# A nanobody against a Collinsella toxin

The starting design is a 117-residue nanobody that sits across a helix and neighboring strands of its target, a toxin from Collinsella. All structures and outcomes here are computed, and none comes from an assay.

Target sequence: MDVEIHPNAKKHLTEKQVLGAWFAVTECIRRESEDEPPRWLAIGWLPDGQSVELVAVELIRGWLIIHALSPVQKKFWQEIERARQRGR

Starting design: EVQLVESGGGLVQPGRSLTLSCAASGFTGTFYIDGWYRQAPGKQRELVAAIQGGSTYYADSVKGRFTISRDNAKNSIYLQMNSLRPEDTALYYCAALTFHTVATQYWGQGTQVTVSS

Computed backbone of the complex, before any changes:
Amino acid sequence: MDVEIHPNAKKHLTEKQVLGAWFAVTECIRRESEDEPPRWLAIGWLPDGQSVELVAVELIRGWLIIHALSPVQKKFWQEIERARQRGR
Amino acid sequence: EVQLVESGGGLVQPGRSLTLSCAASGFTGTFYIDGWYRQAPGKQRELVAAIQGGSTYYADSVKGRFTISRDNAKNSIYLQMNSLRPEDTALYYCAALTFHTVATQYWGQGTQVTVSS
């Protein structure tokens, strides 16, 4: 069981940056969709304070990060905010 | 109610070791990411170490000196701090990010570590 990073998540950030942001996640919601396995949307942070949007899937033995981008894009923020309002 | 309780802080001389413990209670869900953060006076809280399953992460300033571990049977998280330095002086917090439909981050009250001659 471990955290793995898909090559698509390393297109713009290094593996160390992606892992660091993942472990510094402060916001995380499960996307409402039929996708299997379910997607989780997260906001993590680089050590210099820049935001990172992350998408991960929970697997039987761990997590696979399939998307990472800094800074967090407007549509991503909006999706998390809507989900937080609904999950309340 | 979820509670995280830290212990093991104290005043120690440079070069010594301490083990911090964090006991979790009141959870009905699964912890996904557990971590230790620290905050020195006048500074922002920073992630020191984190663990998720078998994967660990450490801040560059503590790598090689600190070790995070988890005991699932005791629902406890540990931070072994070796070769302590004055700059490690801070209030240390245990944190857990739990995952349901919306993830929630929980914090302990903190335990003070002071490294001084």
């Amino acid at each position: 069981m471990d955290v793995e990073i898909h090559p698509n998540a390393k297109k713009h950030l290094t593996e160390k940056q992606v892992l660091g942001a993942w472990f510094a996640v402060t916001e995380c919601i499960r996307r409402e969709s039929e996708d299997e396995p379910p997607r989780w949307l997260a906001i993590g942070w680089l050590p210099d304070g820049q935001s990172v949007e992350l998408v991960a899937v929970e697997l039987i033995r761990g997590w696979l990060i399939i998307h990472a981008l800094s800074p967090v894009q407007k549509k991503f923020w909006q999706e998390i905010e809507r989900a937080r309002q609904r999950g309340r | 109610e979820v509670q995280l309780v830290e212990s093991g802080g104290g005043l120690v001389q440079p070069g010594r070791s301490l083990t911090l413990s964090c006991a979790a209670s009141g959870f009905t869900g699964t912890f996904y990411i557990d971590g230790w953060y620290r905050q020195a006076p006048g500074k922002q809280r920073e992630l020191v170490a984190a663990i998720q399953g078998g994967s660990t992460y450490y801040a560059d300033s503590v790598k090689g000196r600190f070790t995070i571990s988890r005991d699932n049977a005791k629902n406890s998280i540990y931070l072994q701090m070796n070769s302590l330095r004055p700059e490690d002086t801070a209030l240390y917090y245990c944190a857990a990010l739990t995952f349901h439909t919306v993830a929630t981050q929980y914090w302990g009250q903190g335990t003070q570590v002071t490294v001084s001659s």

Numbering runs sequentially along each chain and follows no antibody scheme. Residues belong to the binder unless marked as the target's.

Target Trp22 and Phe23 form an aromatic patch on the helix. Ile33 of CDR1 and Gln52 of CDR2 lie against both rings, while Leu47, Ala50 and Tyr57 also gather around target Phe23. Framework Asp60 makes a salt bridge with target Lys16. In CDR3, Phe99 meets target Cys28, Trp40 and Trp63, and Ala103 makes a backbone-to-backbone hydrogen bond with target Cys28.

## The target's aromatic residues and N-terminus

The binder with Gln52Ser and Tyr57Leu is predicted to be far weaker than the starting design. Gln52 hydrogen-bonds to target Trp22, and Tyr57 covers target Leu19, Gly20 and Phe23. The variant has no reliable pose, so its contacts are unknown. Both replacements are smaller and probably leave the helix less well covered.

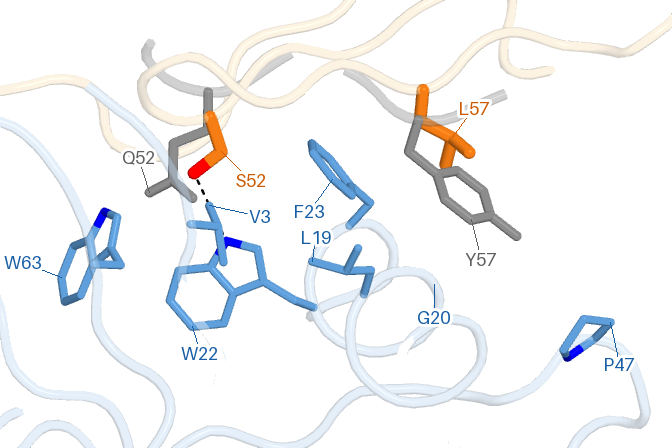
Gln52Ser and Tyr57Leu near target Leu19, Gly20, Trp22 and Phe23, with old side chains gray, new ones orange and target residues blue. In every panel, a dashed line is a polar contact in that particular model; the text goes by what most predictions agree on, which may be fewer bonds.

The variant with Ile33Gln and Phe99Tyr is a predicted regression from the start, which remains the best design so far. Both original side chains are nonpolar and rest against the target's aromatic rings. The new pose is uncertain. An amide or hydroxyl may be costly to bury there, though either change could be responsible.

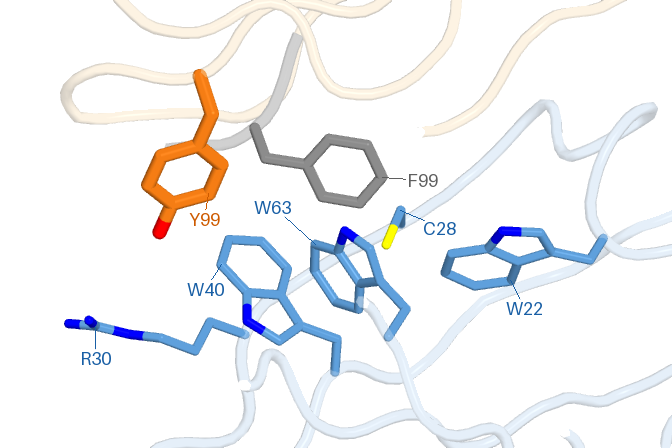
Phe99Tyr near target Cys28, Trp40 and Trp63, with the variant laid onto the earlier pose.

The takeaway for Ser55Lys is that computed binding deteriorates sharply. Ser55 tucks against target Val3 and hydrogen-bonds to its backbone, whereas the lysine variant cannot be placed with confidence. A short hydroxyl side chain suits a close approach to a backbone, and a long, charged one probably cannot reproduce that geometry.

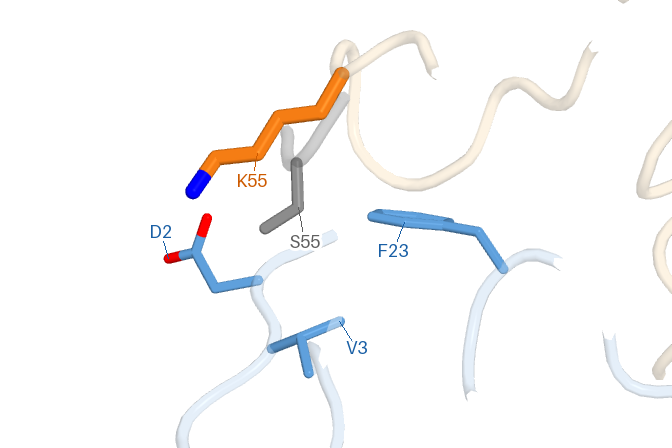
Ser55Lys beside target Asp2, Val3 and Phe23.

Ile33Tyr with Gly53Ile makes the modelled hold on the target much looser. Ile33 fits against target Trp22 and Phe23, and Gly53 just brushes target Met1. No dependable pose emerges. Both changes add bulk, so crowding is plausible, and isoleucine may also resist a loop shape that glycine allows.

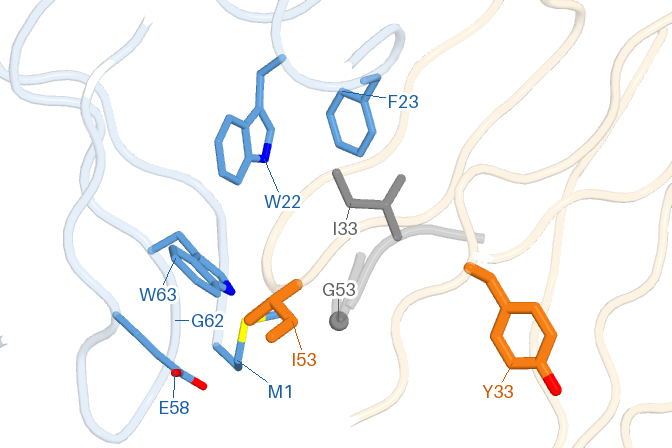
Ile33Tyr and Gly53Ile, overlaid on the earlier pose, near target Met1, Trp22 and Phe23.

## CDR3 side chains and the CDR2 loop

Val102Asp against the best design so far gives a large predicted advantage to the existing design. Val102 rests on target Arg84, and with aspartate the binder's placement becomes uncertain. An acid beside arginine might suggest a salt bridge, but arginine also has a hydrocarbon stem. Valine may be using that nonpolar surface, where aspartate would pay heavily to shed its water.

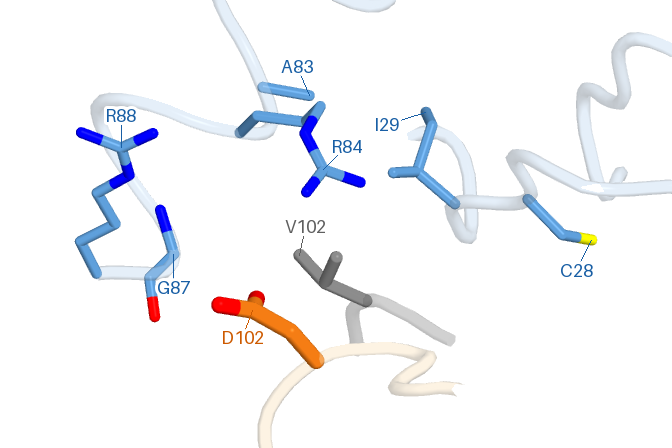
Val102Asp, superimposed on the earlier pose, near target Ile29, Ala83 and Arg84.

With Gln52Ser alone, the binder is expected to rank below the best design so far. Its pose is unresolved, but serine is probably too short to keep glutamine's hydrogen bond to target Trp22 and its contact with both rings. The loss is smaller than when Tyr57Leu accompanies this change, which suggests that Tyr57 makes its own contribution.

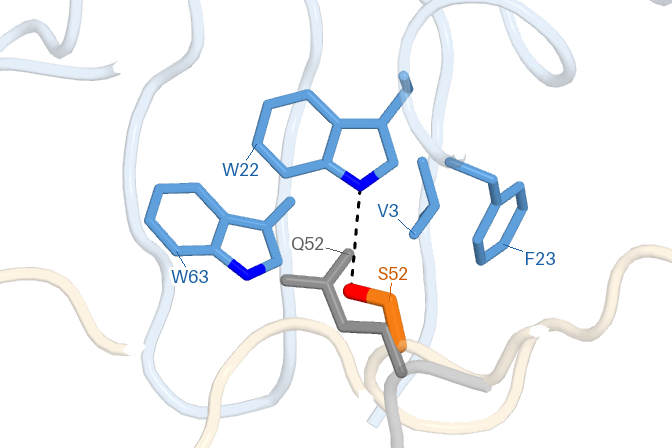
Gln52Ser beside target Trp22, Phe23 and Trp63.

The binder with Phe99Leu and Val102Ile is a far weaker hit in the prediction. The original residues meet the target's Trp40 and Trp63 patch and its Arg84, respectively, and no trustworthy contacts can be read for the replacements. Both changes preserve nonpolar character, so shape appears to matter at one or both positions.

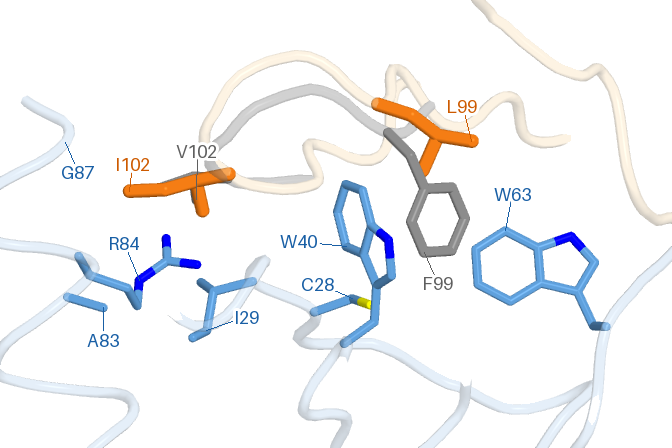
Phe99Leu and Val102Ile, laid onto the earlier pose, near target Trp40, Trp63 and Arg84.

Ser55Glu with Leu97Val is a large computed regression. Ser55 bonds to the backbone of target Val3 and Leu97 touches target Val25, but the variant finds no convincing pose. Glutamate, like lysine, may be too long for position 55, while valine may fall short of leucine's partner. Their effects cannot be separated here.

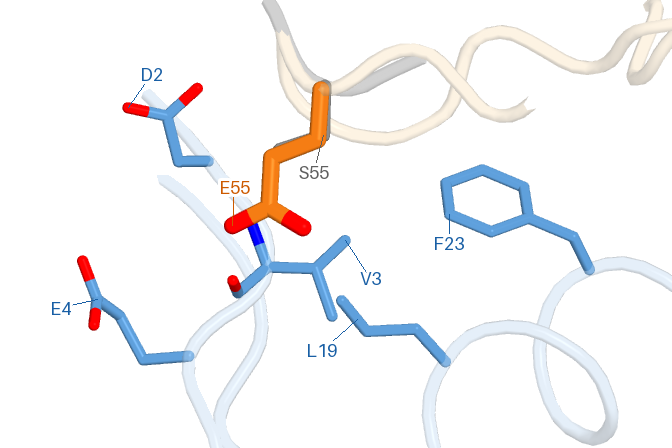
Ser55Glu, overlaid on the earlier pose, near target Asp2, Val3 and Glu4.

For Gly53Ala with Ser55Thr, the takeaway is that predicted binding deteriorates. The original residues lie by target Met1 and Val3, and the new arrangement is uncertain. Each change adds only a methyl group, and threonine keeps a hydroxyl, so at least one of these positions may have little room to spare.

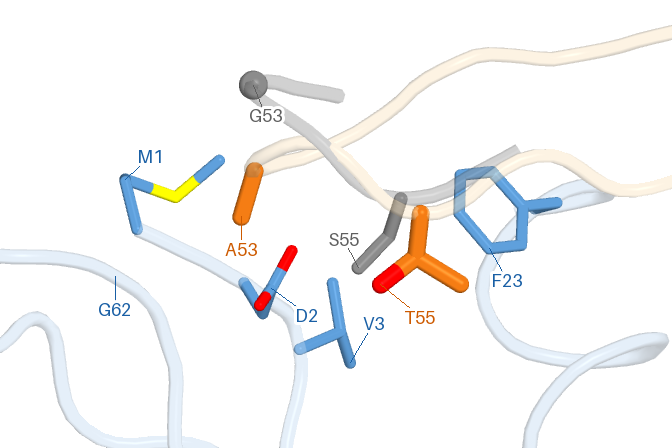
Gly53Ala and Ser55Thr, superimposed on the earlier pose, near target Met1, Asp2 and Val3.

## The surface around target Val25 and Cys28

Tyr32Met with Gly54Ser makes the predicted hold tighter, and both changes are carried forward. Tyr32 has no consistent target contact, whereas Met32 reaches target Cys28, Trp40 and Trp63. Position 54 only grazes target Met1 and Asp2, before and after. Elsewhere, Gln105 gains contact with target Thr26, and Phe99 loses contact with target Cys28. Flexible, nonpolar methionine fitting among the rings is a plausible explanation, although neither change is tested alone.

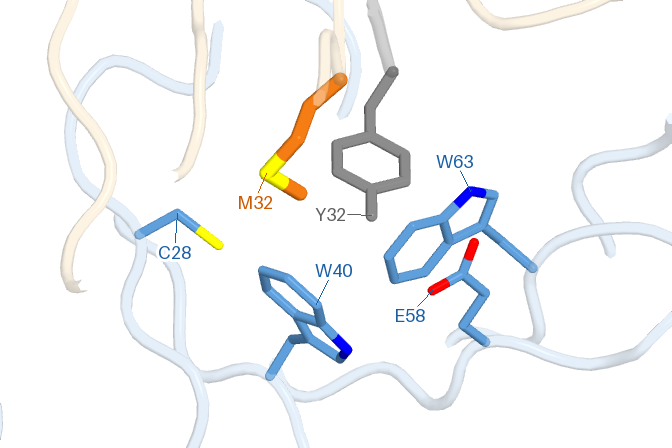
Tyr32Met beside target Cys28, Trp40 and Trp63.

Comparing Leu97Gly with this new best design, the computed advantage goes heavily to the design with leucine. Leu97 lies against target Val25, and the glycine variant has no well-defined placement. Removing the side chain presumably sacrifices that hydrophobic contact and may also make the base of CDR3 more mobile.

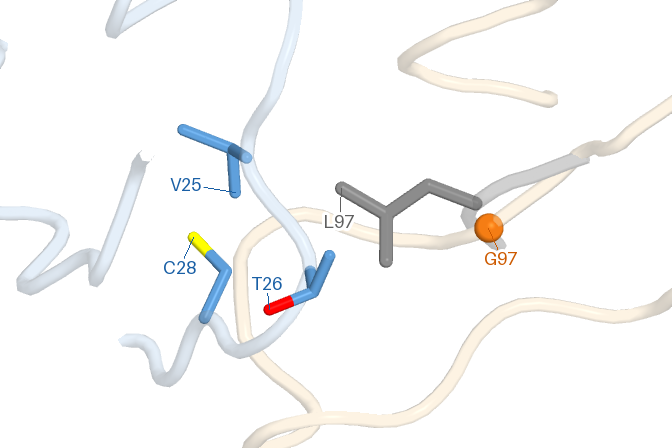
Leu97Gly, laid onto the earlier pose, near target Val25, Thr26 and Cys28.

## CDR3 and the target strand from Thr26 to Arg30

With His100Arg and Gln105Ala, the binder is expected to rank above the best design so far, and both changes are kept. His100 has no stable partner, and Arg100 only skims target Trp40. Ala105 retains glutamine's contact with target Thr26 and adds a hydrogen bond between their backbones. Thr101 now rests against target Arg30 and pairs with its backbone too, although Ala103 loses its packing against target Cys28. The gain may come from CDR3 lining up along more of the strand, as neighboring strands do in a sheet.

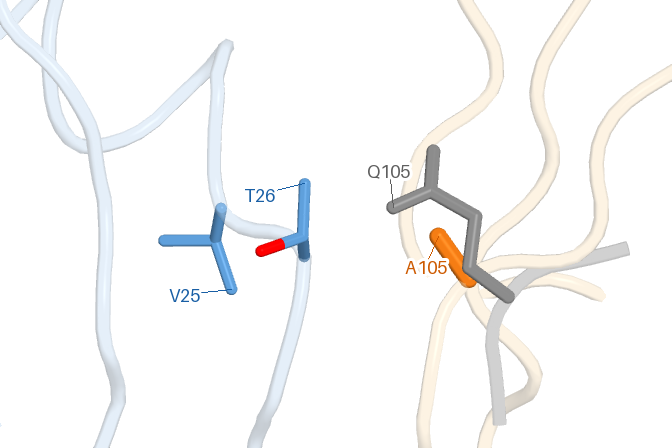
Gln105Ala beside target Val25 and Thr26.

The binder with Thr101Gly is predicted to be far weaker than that design. Threonine's packing and backbone bond with target Arg30 give way to glancing contacts with target Arg30 and Arg88. Phe99 also loses target Trp63, while Ala103 regains packing against target Cys28. Glycine can make the same backbone bonds in principle, so threonine's branched side chain probably helps hold the extended shape they require.

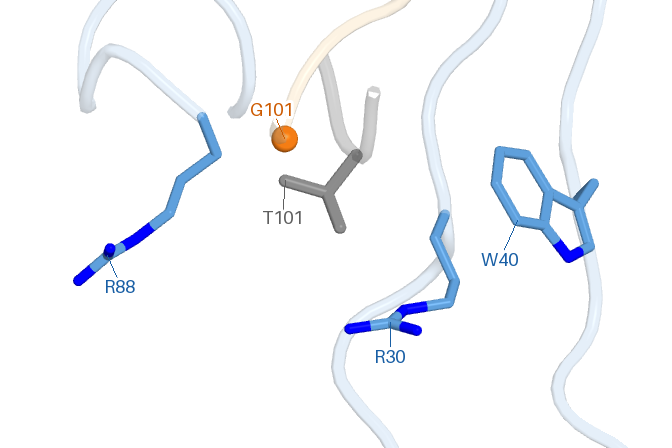
Thr101Gly near target Arg30, Trp40 and Arg88.

Arg100Leu with Ala103Ile is a steep predicted regression. Leu100 loses arginine's faint contact with target Trp40. In the best design so far, the backbone of Ala103 hydrogen-bonds to target Cys28 and Arg84, but Ile103 merely brushes target Thr26, Glu27 and Cys28. Thr101 also loses its bond and packing with target Arg30, and Ala105 its packing with target Thr26. Extra bulk at position 103 may pry the strands apart, though Leu100 could contribute.

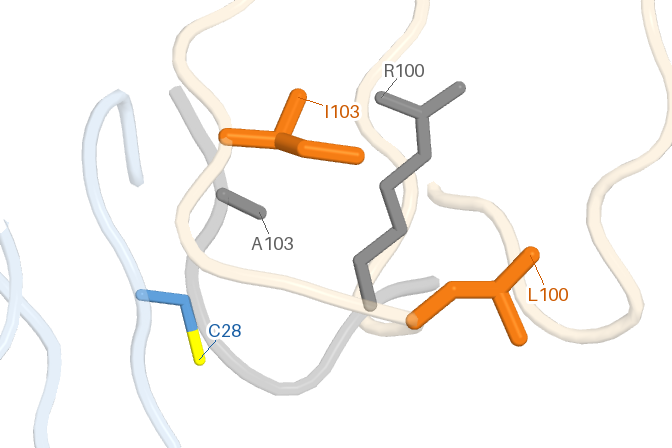
Ala103Ile and Arg100Leu, shown with target Cys28.

## Across the CDR2 and CDR3 surfaces

The takeaway for Ser55Gly with Thr104Ile is that modelled binding deteriorates greatly. At this stage Ser55 hydrogen-bonds to the backbone of target Met1, and Thr104 to that of target Thr26. The variant's pose is too uncertain to interpret, but each change removes a hydroxyl, so lost hydrogen bonds are a reasonable inference.

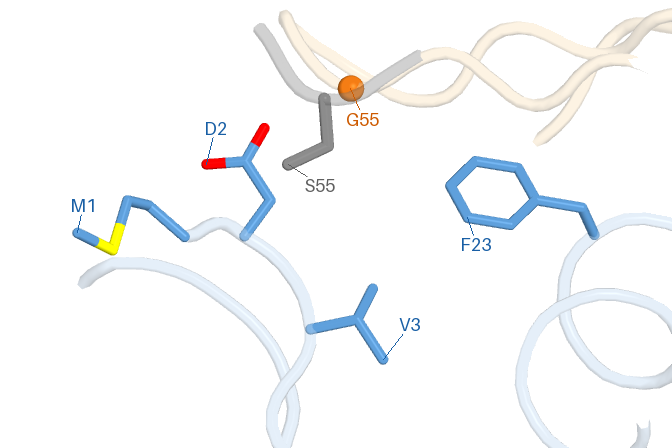
Ser55Gly near target Met1, Asp2 and Val3.

Gln52Leu with Val102Pro leaves the predicted hold much looser. Leu52 lies against target Trp22, Phe23 and Trp63 but lacks glutamine's hydrogen bond to the first of these. Pro102 keeps valine's contact with target Arg84 and loses target Ile29. Met32 parts from target Cys28, Ile33 parts from target Trp22, and Thr101 loses its backbone bond to target Arg30. Proline fits poorly in most strands, so distorted pairing and the missing glutamine bond may both matter.

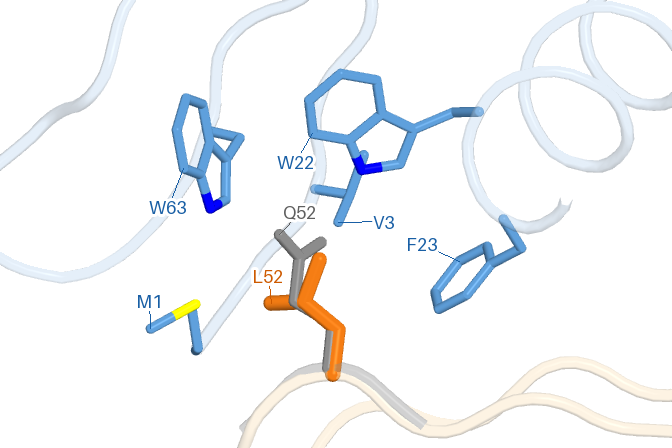
Gln52Leu beside target Trp22, Phe23 and Trp63.

Thr98Pro against the best design so far gives the predicted advantage to the variant, and the change is carried forward. Neither threonine nor proline makes a lasting target contact here, so contacts do not explain the gain. Proline restricts the backbone and may help set CDR3 in its bound shape.

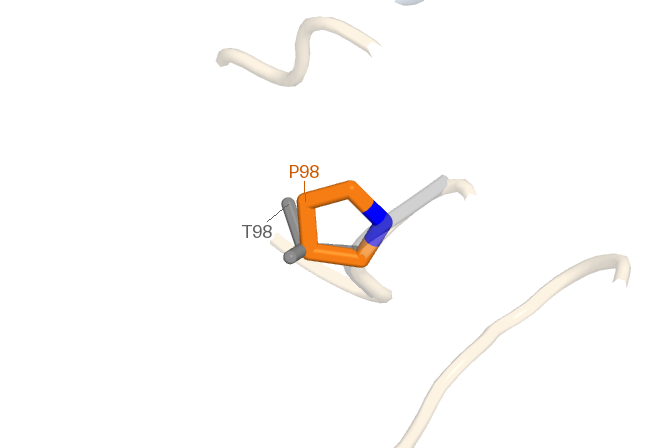
Thr98Pro, with no target residue close enough to be drawn.

With Ile51Phe and Phe99Met, the binder is expected to rank far below the best design so far. Ile51 only grazes target Phe23, while Phe99 lies against target Trp40 and Trp63. The variant cannot be positioned reliably. Methionine may be a poor substitute for a flat ring, or the larger residue at position 51 may disturb CDR2.

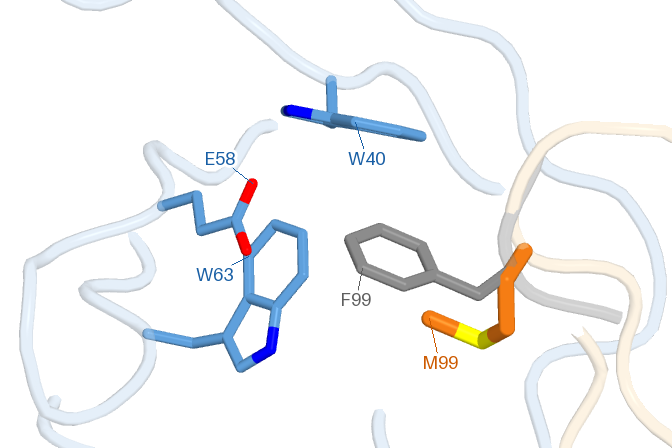
Phe99Met, overlaid on the earlier pose, near target Trp40, Glu58 and Trp63.

The binder with Val102Gln and Ala103Val is computed to be far weaker than the best design so far. Gln102 keeps contact with target Ile29 but trades packing against target Arg84 for hydrogen bonds to the backbones of target Ala83 and Gly87. Val103 retains alanine's backbone bond with target Cys28. These contacts do not readily explain so large a loss, though new hydrogen bonds need not repay lost nonpolar packing.

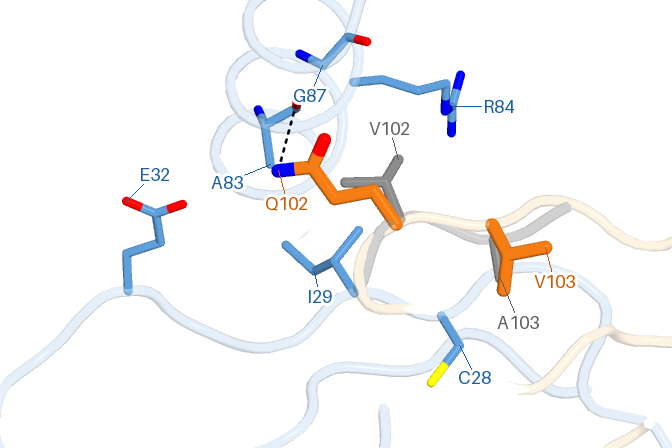
Val102Gln and Ala103Val near target Cys28, Ile29, Ala83, Arg84 and Gly87.

## The whole interface

The best design overall carries Tyr32Met, Gly54Ser, Thr98Pro, His100Arg and Gln105Ala. It has a confidently modelled interface and is predicted to bind far better than the start.

Final design: EVQLVESGGGLVQPGRSLTLSCAASGFTGTFMIDGWYRQAPGKQRELVAAIQGSSTYYADSVKGRFTISRDNAKNSIYLQMNSLRPEDTALYYCAALPFRTVATAYWGQGTQVTVSS

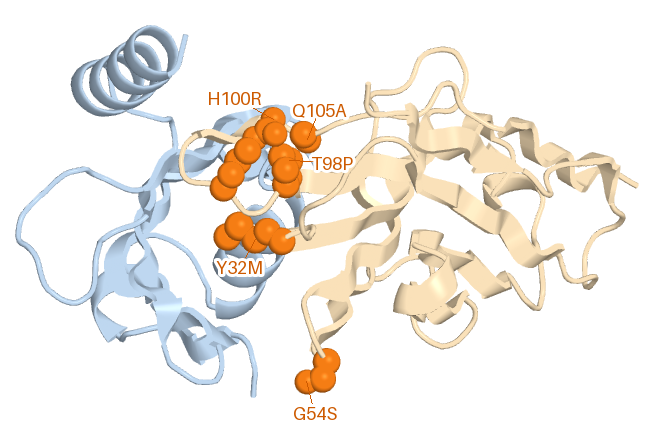
The final complex, with the target pale blue, the binder pale orange and side chains that differ from the start as orange spheres.

The predictions favor a binder that covers the target's aromatic residues with closely fitting, mostly nonpolar side chains. Ile33, Leu47, Ala50 and Tyr57 surround target Phe23, while Met32 and Phe99 between them meet target Trp22, Trp40 and Trp63. Position 52 does best with glutamine's reach and hydrogen bond, and position 97 with leucine against target Val25. Asp60 keeps its salt bridge with target Lys16, although no variant tests its importance.

They also favor a CDR3 that pairs with the target's strand, through backbone bonds from positions 101, 103 and 105 to target Arg30, Cys28 and Thr26. The preferred side chains are threonine at 101, nonpolar valine at 102 and small alanines at 103 and 105, with proline at 98 away from the contact surface.

The clearest things to avoid, judging by predictions for single changes, are serine at 52, lysine at 55, glycine at 97 or 101, and aspartate at 102. Paired changes argue more tentatively against added bulk at 53 or 103 and against replacing Ile33, Ser55, Tyr57 or Phe99.